Substitutions in an antibody Fv against a ribosomal protein/NADH dehydrogenase domain

The target is a eukaryotic ribosomal protein/NADH dehydrogenase domain-containing protein: MSWRTPLTKNLKELRIHLCQTSAGSKGTRDFILKQYSAIKDANPTLPILIREASGIEARAFGRYALGQERKVTLENLSEGEVEARIKQLAETRPSSSEL

The starting Fv, with VH and VL each numbered sequentially: VH: EVQLVESGGGLVQPGGSLRLSCAASGFSFDNNRINWVRQAPGKGLEWVGEISLLFGEVTTHYAESVKGRFTISRDDSKNSLYLQMNSLKTEDTAVYYCAREKFPFMETDDPRYYQHPWGQGTTVTVSS VL: DIVMTQTPLSLSVTPGQPASISCKSSQSLEISYGKSGLNWVLQKPGQSPQRLIYEASNRASGVPDRFSGSGSGTDFTLKISRVEAEDVGVYYCMQTLRYLTFGQGTKLEIK

In silico complex, binder last:
């Protein structure tokens, strides 16, 4: 499914961390190369930030209302698996009781 | 210190060709956008084209006024980029600069990634 | 293409007085909250362009604090709190979100 469904329903910010060269970040690098523009076009007001650092494990962070944050690992995932994890992050909202 | 230095300008007749160089020091082209910008005599700044390197993938884009005539390429062994200019016209007369931009969405701990050098320029004159 | 419109195109200022230059983009330049792909570049007479401000409000290294940038979305401003003789030149706003596009330039002169 394309990234045409707005992610801003739940997310206030998406952050993606990766390594520029590691094998474990390859799927995450491929995801950014192929899909960042389409996701940003569908969600022009959503901050989507990429942080690169040597040797870090690939991961993504979703920030939600009231300062709530969730993290998912992306390490060693394929591009398609990375996409699925990012979509999960966007479609899963912490309940009020979890806040 | 990050720096860019252009070279290769000169006098050329209409219809001719010229190759400009942009040499980088203090950084690699990886995860950078390098732009060619020109300034005709007495005029403002005009974007010419960009070469982008992101995670090993290279893309190029050109202003409509030069598309099909100008080509940007790189030589990693010399940490240099080239602007090949073919079918030159008198309106291509300008000082040509190369300039580095980071990707807007990219963050890093290296403070040099937030430096945005311009070269000193090289002059191209297209005249009979 | 993102079109950048600068006003005024010419500005004549008495030394010590403030100056203000406006830049408007045809599309939002927002990258994230508090960050915009808008930059200010100064070209002094006989010199190459040099970055004054990046990401709308950050001064580049070595730029005096009398220069400040502000704005978000489509509307941006460069202010010089006290113009000095060395500030003469042409000021360009430049967006870097999708390739590069420049405003027409604002020529600053001393009266």

Every structure and effect described here is predicted, and none is measured.

Where VH Asn31 to His and Glu57 to Ala are made in the starting template, predicted affinity slips. Asn31 had hydrogen-bonded to target Gln20, and Glu57 had rested on target Leu33. The mutant has no reliable pose, so the cost of disturbing either contact is unclear.

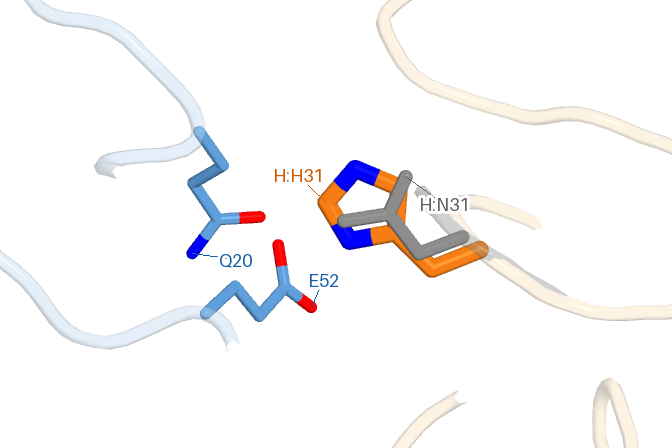
VH Asn31 to His near target Gln20 and Glu52, with the old side chain gray, the new one orange and the target blue. The close-ups each come from a single predicted structure, whose polar contacts are dashed; the text goes by what most predictions agree on, which may be fewer bonds.

Per the model, VH Glu57 to Lys and Phe103 to Pro with VL Glu30 to Leu and Thr96 to Ser probably lower affinity sharply. Only Glu57 had a steady target contact, and the mutant cannot be placed reliably. Proline may distort CDR-H3, whose backbone pairs with a target strand.

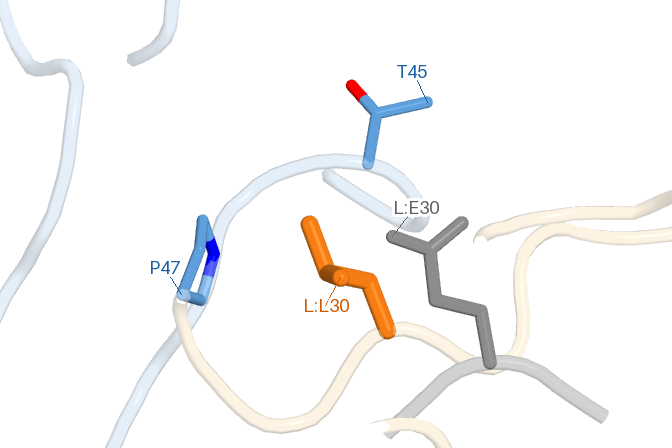
VL Glu30 to Leu near target Thr45 and Pro47.

Carrying VH Glu57 to Ala and Phe105 to Tyr, the binder is predicted to be impaired relative to the template. Ala57 still touches target Leu33. Tyr105 keeps the contact with target Tyr36 and the backbone hydrogen bond to Ile50, but its side chain trades Ile50 for Lys40. The hydroxyl may suit this hydrophobic spot poorly.

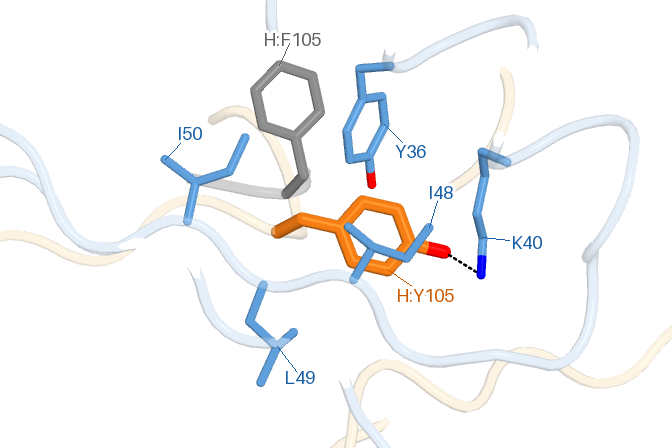
VH Phe105 to Tyr among target Tyr36, Lys40 and Ile50.

The computed outcome of VH Phe105 to Leu and Met106 to Phe with VL Glu30 to Leu and Ser32 to Tyr is no real change in binding. Leu105 keeps the backbone bond but lies against target Leu49 instead of Tyr36 and Ile50. VH Phe106 reaches target Glu52 as well as Ile50, and VL Tyr32 keeps serine's partners, target Pro47 and Leu49. Gains and losses elsewhere may cancel: VH Thr108 gains a hydrogen bond to target Glu52, while VH Asp109 loses its salt bridge to target Arg51. The template stays.

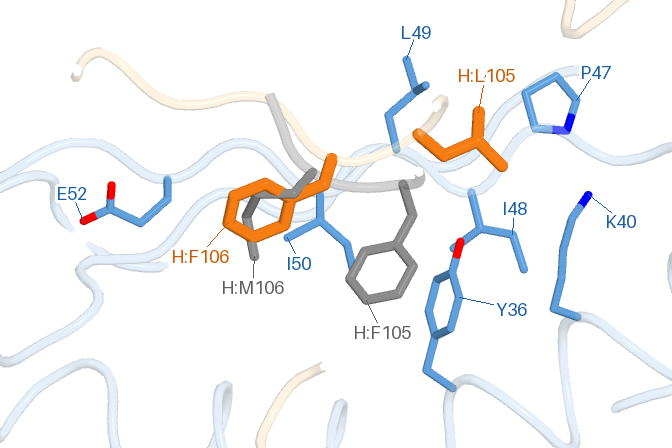
VH Phe105 to Leu and Met106 to Phe beside target Tyr36, Leu49, Ile50 and Glu52.

The mutant with VH Asn31 to Asp, Glu57 to Gly and Phe105 to Ser plus VL Ile31 to Asp should bind far less avidly than the template. No dependable pose emerges. Serine cannot cover target Tyr36 and Ile50 as the phenyl ring did, one plausible cause among several.

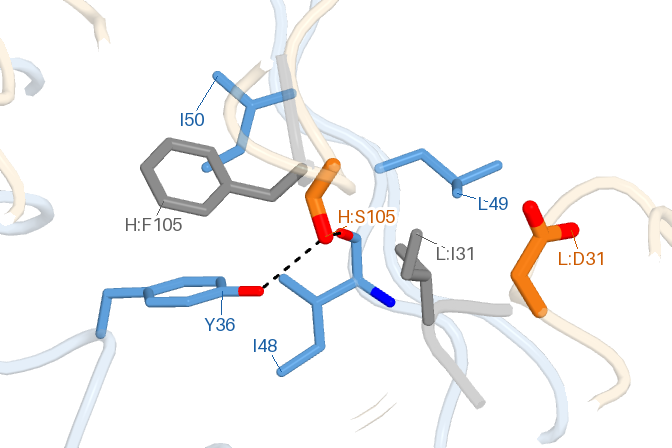
VH Phe105 to Ser and VL Ile31 to Asp, with target Tyr36, Ile48 and Ile50.

Where VH Asn31 to Leu, Leu54 to Tyr, Phe55 to Gln and Asp109 to Glu are made, modelled affinity falls steeply and the pose becomes uncertain. Phe55 had nestled against target Leu18, Arg29, Ile32 and Leu33, with VH Leu54 also on Leu33. Polar glutamine probably suits this largely hydrophobic patch badly, though the other substitutions also alter contact residues.

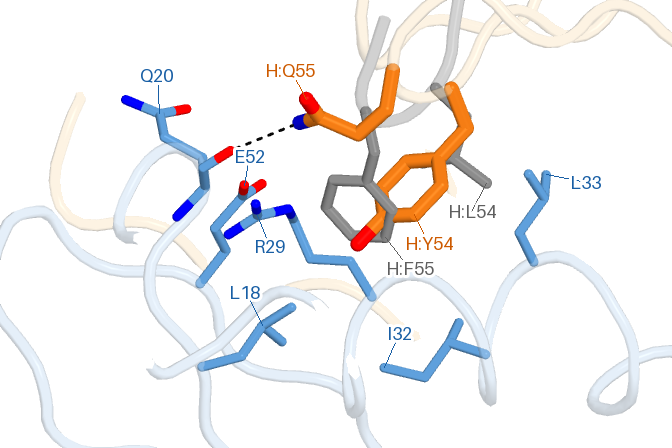
VH Phe55 to Gln and Leu54 to Tyr near target Leu18, Arg29, Ile32 and Leu33.

Per the model, VH Asp30 to Asn with Met106 to Leu probably boosts affinity. Position 30 gives up a faint contact with target Gln20, and Leu106 sits on target Ile50 as methionine did. The contacts do not explain the gain, although leucine has less flexibility to lose on binding. This mutant becomes the template.

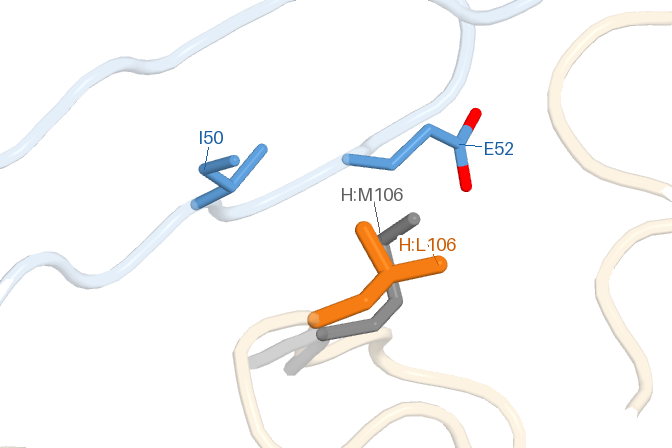
VH Met106 to Leu beside target Ile50 and Glu52.

Carrying VH Leu106 to Ile and Asp109 to Asn, the binder is expected to bind less well than the new template. Ile106 still meets target Ile50. Asp109 only grazes target Glu52 and Ala53 in this template, whereas Asn109 hydrogen-bonds to target Arg51. Losing a negative charge near that arginine, or branching closer to the backbone at 106, may outweigh the new bond.

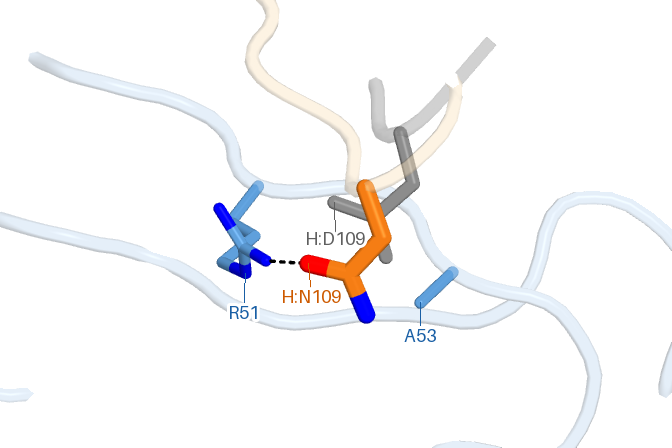
VH Asp109 to Asn near target Arg51 and Ala53.

The predicted outcome of VH Phe55 to Ile, Phe105 to Asp and Leu106 to Asp with VL Lys35 to Arg is a large loss of binding, with no trustworthy pose. Carboxylates replace the hydrophobic side chains on target Ile50, where burying charge is probably costly, and the ring on the target's Leu33 patch goes too.

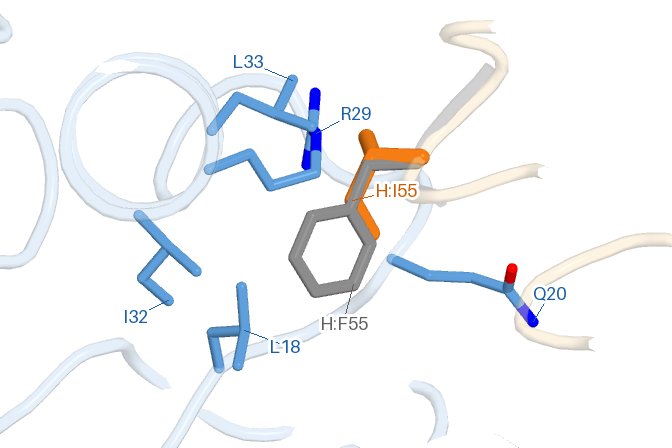
VH Phe55 to Ile, laid onto the template's pose, near target Leu18, Ile32 and Leu33.

The mutant with VH Phe55 to Val, Glu57 to Ile, Phe105 to Tyr and Asp109 to Gln should bind much less avidly than the template. Its placement is unresolved. Valine is probably too short to span the patch from target Leu18 to Leu33, and Tyr105 may add to the cost.

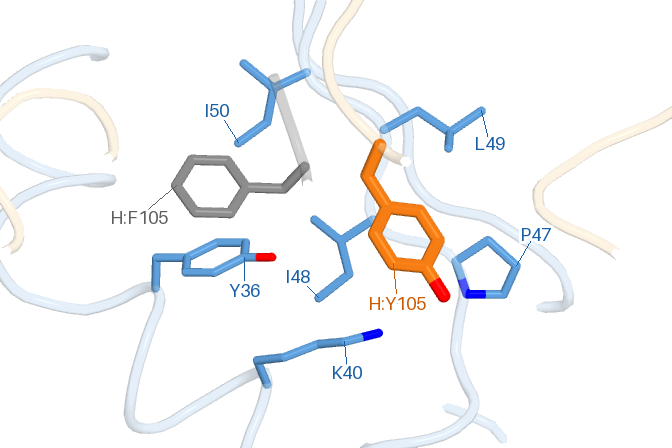
VH Phe105 to Tyr near target Tyr36, Lys40 and Ile50.

Where VH Phe105 to Tyr and Glu107 to Lys are made, computed affinity drops. Tyr105 again loses side-chain contact with target Ile50, while adding Lys40, Ile48 and Leu49. VH Lys107 keeps the backbone bonds to target Ile50 and Glu52 but lays a positive side chain against target Arg51, which may repel it.

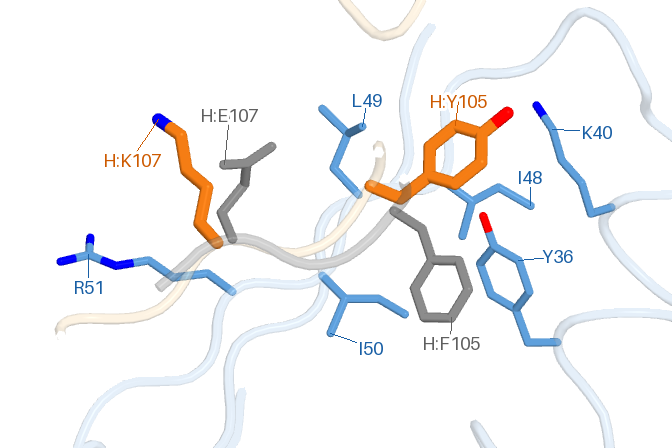
VH Phe105 to Tyr and Glu107 to Lys beside target Tyr36, Ile50 and Arg51.

Per the model, VH Phe55 to Ile with Leu106 to Glu probably lowers affinity greatly, leaving no credible pose. Both hydrophobic sites are disturbed, by a smaller side chain at the target's Leu33 patch and a charge at its Ile50. Either could be responsible.

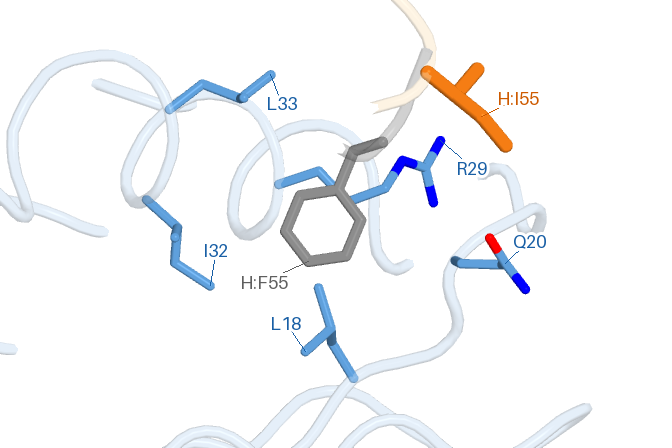
VH Phe55 to Ile, laid onto the template's pose, near target Leu18, Arg29 and Leu33.

Carrying VH Glu107 to Ile and VL Glu30 to Phe, the binder is greatly improved in predicted binding. Ile107 preserves the backbone bonds to target Ile50 and Glu52, and its side chain lies on Leu49 where glutamate's lay on Arg51. VL Phe30 covers target Thr45 and Pro47, whereas Glu30 had no steady partner. Both plausibly bury more nonpolar surface, and both enter the template.

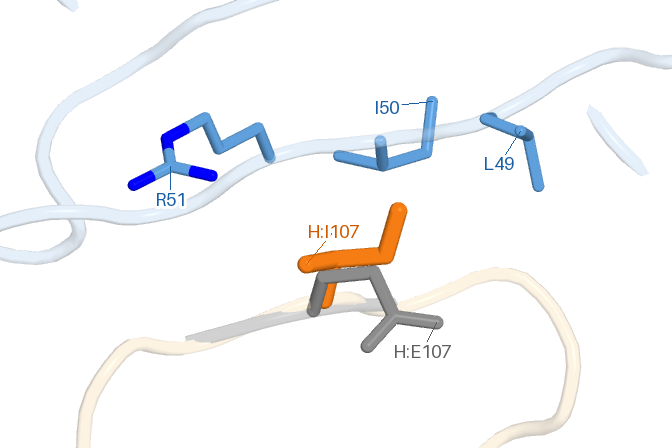
VH Glu107 to Ile along target Leu49, Ile50 and Arg51.

The modelled outcome of VH Gly56 to Tyr with VL Tyr33 to Glu is a loss of binding. Glycine had no steady contact; Tyr56 meets target Gln20, which VH Phe55 now leaves. VL Glu33 loses tyrosine's light touch on target Pro47. The new contact may not repay those losses.

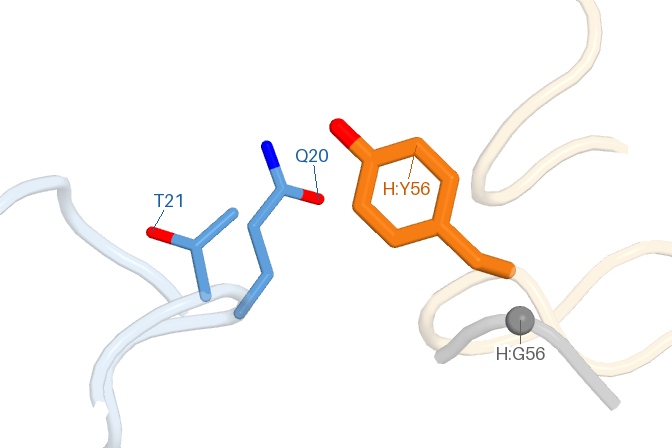
VH Gly56 to Tyr near target Gln20 and Thr21.

The mutant with VH Gly56 to Tyr and VL Tyr99 to Pro should bind less avidly than the template. Tyr56 only brushes target Gln20 and Thr21, and VL position 99 has no steady contact before or after. The contacts offer little explanation, though proline might reshape CDR-L3.

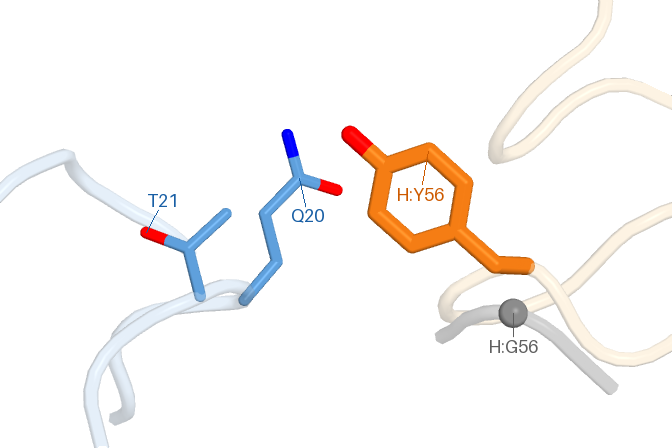
VH Gly56 to Tyr beside target Gln20 and Thr21.

Where VH Leu53 to Thr, Gly56 to Tyr and Glu57 to Lys are made with VL Arg98 to Lys, predicted affinity climbs. Tyr56 now rests on target Thr21, Lys57 keeps the contact with target Leu33, and VH position 53 stays off the interface. The salt bridge from VL Arg98 to target Asp41 disappears, so it seems dispensable here. Tyr56 and Lys57 both appear in poorer mutants, so the gain can be assigned only to the combination, which becomes the template.

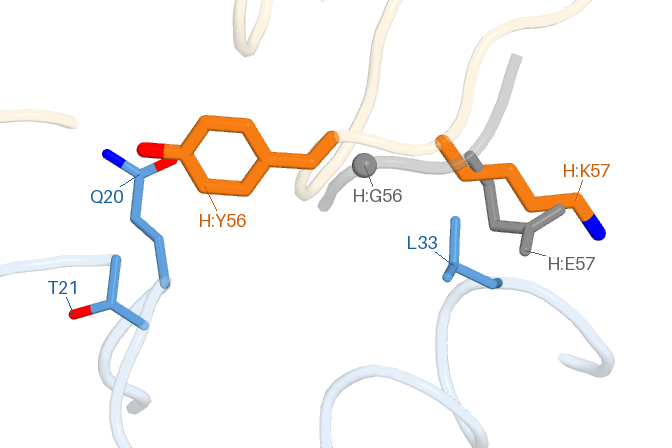
VH Glu57 to Lys and Gly56 to Tyr near target Gln20, Thr21 and Leu33.

Per the model, VH Lys57 to Tyr with Phe105 to Trp probably does not alter affinity. Tyr57 stays on target Leu33, and Trp105 adds target Ile32 to phenylalanine's contacts. VL Ile31 gains a backbone bond to target Ile48. The larger rings seem to fit without net benefit, and the template stays.

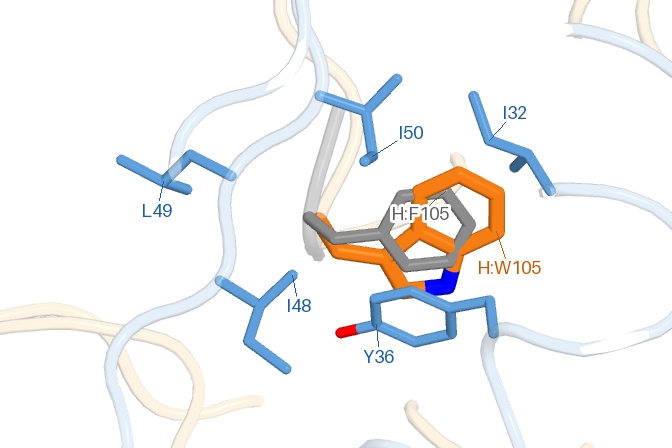
VH Phe105 to Trp among target Ile32, Tyr36 and Ile50.

Carrying VH Thr108 to Arg and VL Phe30 to Tyr, the binder is essentially unchanged in predicted binding. Arg108 turns simple contact with target Glu52 into a salt bridge, while Tyr30 keeps target Thr45 but loses Pro47. The effects may offset each other, and neither substitution is kept.

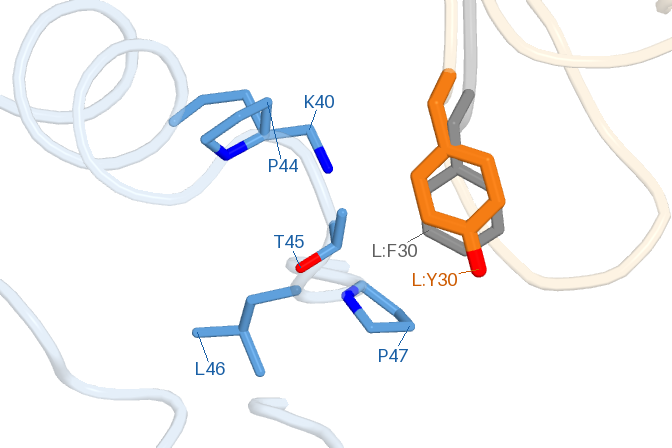
VL Phe30 to Tyr near target Thr45 and Pro47.

The best design carries VH Asp30 to Asn, Leu53 to Thr, Gly56 to Tyr, Glu57 to Lys, Met106 to Leu and Glu107 to Ile, with VL Glu30 to Phe and Arg98 to Lys. It has a confidently modelled interface and is predicted to bind far better than the start.

Its sequence: VH: EVQLVESGGGLVQPGGSLRLSCAASGFSFNNNRINWVRQAPGKGLEWVGEISTLFYKVTTHYAESVKGRFTISRDDSKNSLYLQMNSLKTEDTAVYYCAREKFPFLITDDPRYYQHPWGQGTTVTVSS VL: DIVMTQTPLSLSVTPGQPASISCKSSQSLFISYGKSGLNWVLQKPGQSPQRLIYEASNRASGVPDRFSGSGSGTDFTLKISRVEAEDVGVYYCMQTLKYLTFGQGTKLEIK

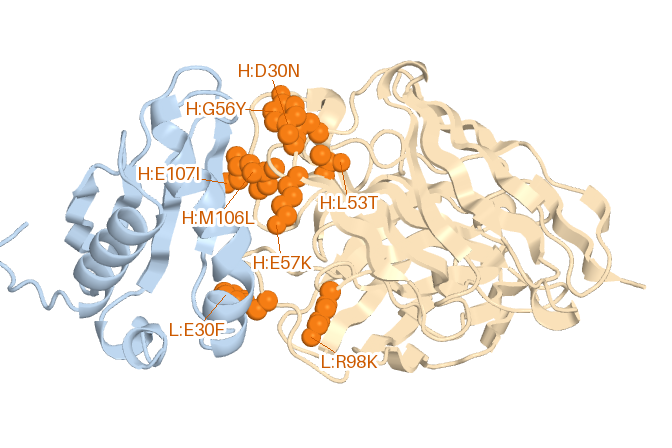
The final complex, with the target pale blue, the binder pale orange and side chains that differ from the start as orange spheres.

The predictions favor a binder that pairs its CDR-H3 backbone, at VH 105 and 107, with target Ile50 and Glu52, and surrounds that pairing with hydrophobic side chains. VH 105 suits Phe against target Tyr36 and Ile50, with Leu or Trp tolerated in combination. Leu suits VH 106, Ile suits VH 107 over target Leu49, and VL Phe30 extends the cover to target Thr45 and Pro47. The other apparent anchor is VH Phe55 on target Leu18, Arg29, Ile32 and Leu33, flanked by VH Leu54, Tyr56 and Lys57. At the edges, the best design has hydrogen bonds from VH Asn30 and Asn31 to target Gln20 and a salt bridge from VH Asp109 to target Arg51.

The predictions disfavor smaller or polar replacements for VH Phe55, Tyr, Ser or Asp at VH 105, acids at VH 106, lysine at VH 107, Ala or Gly at VH 57, and new prolines in the CDR3 loops. Each preference is inferred from mutants carrying several substitutions at once.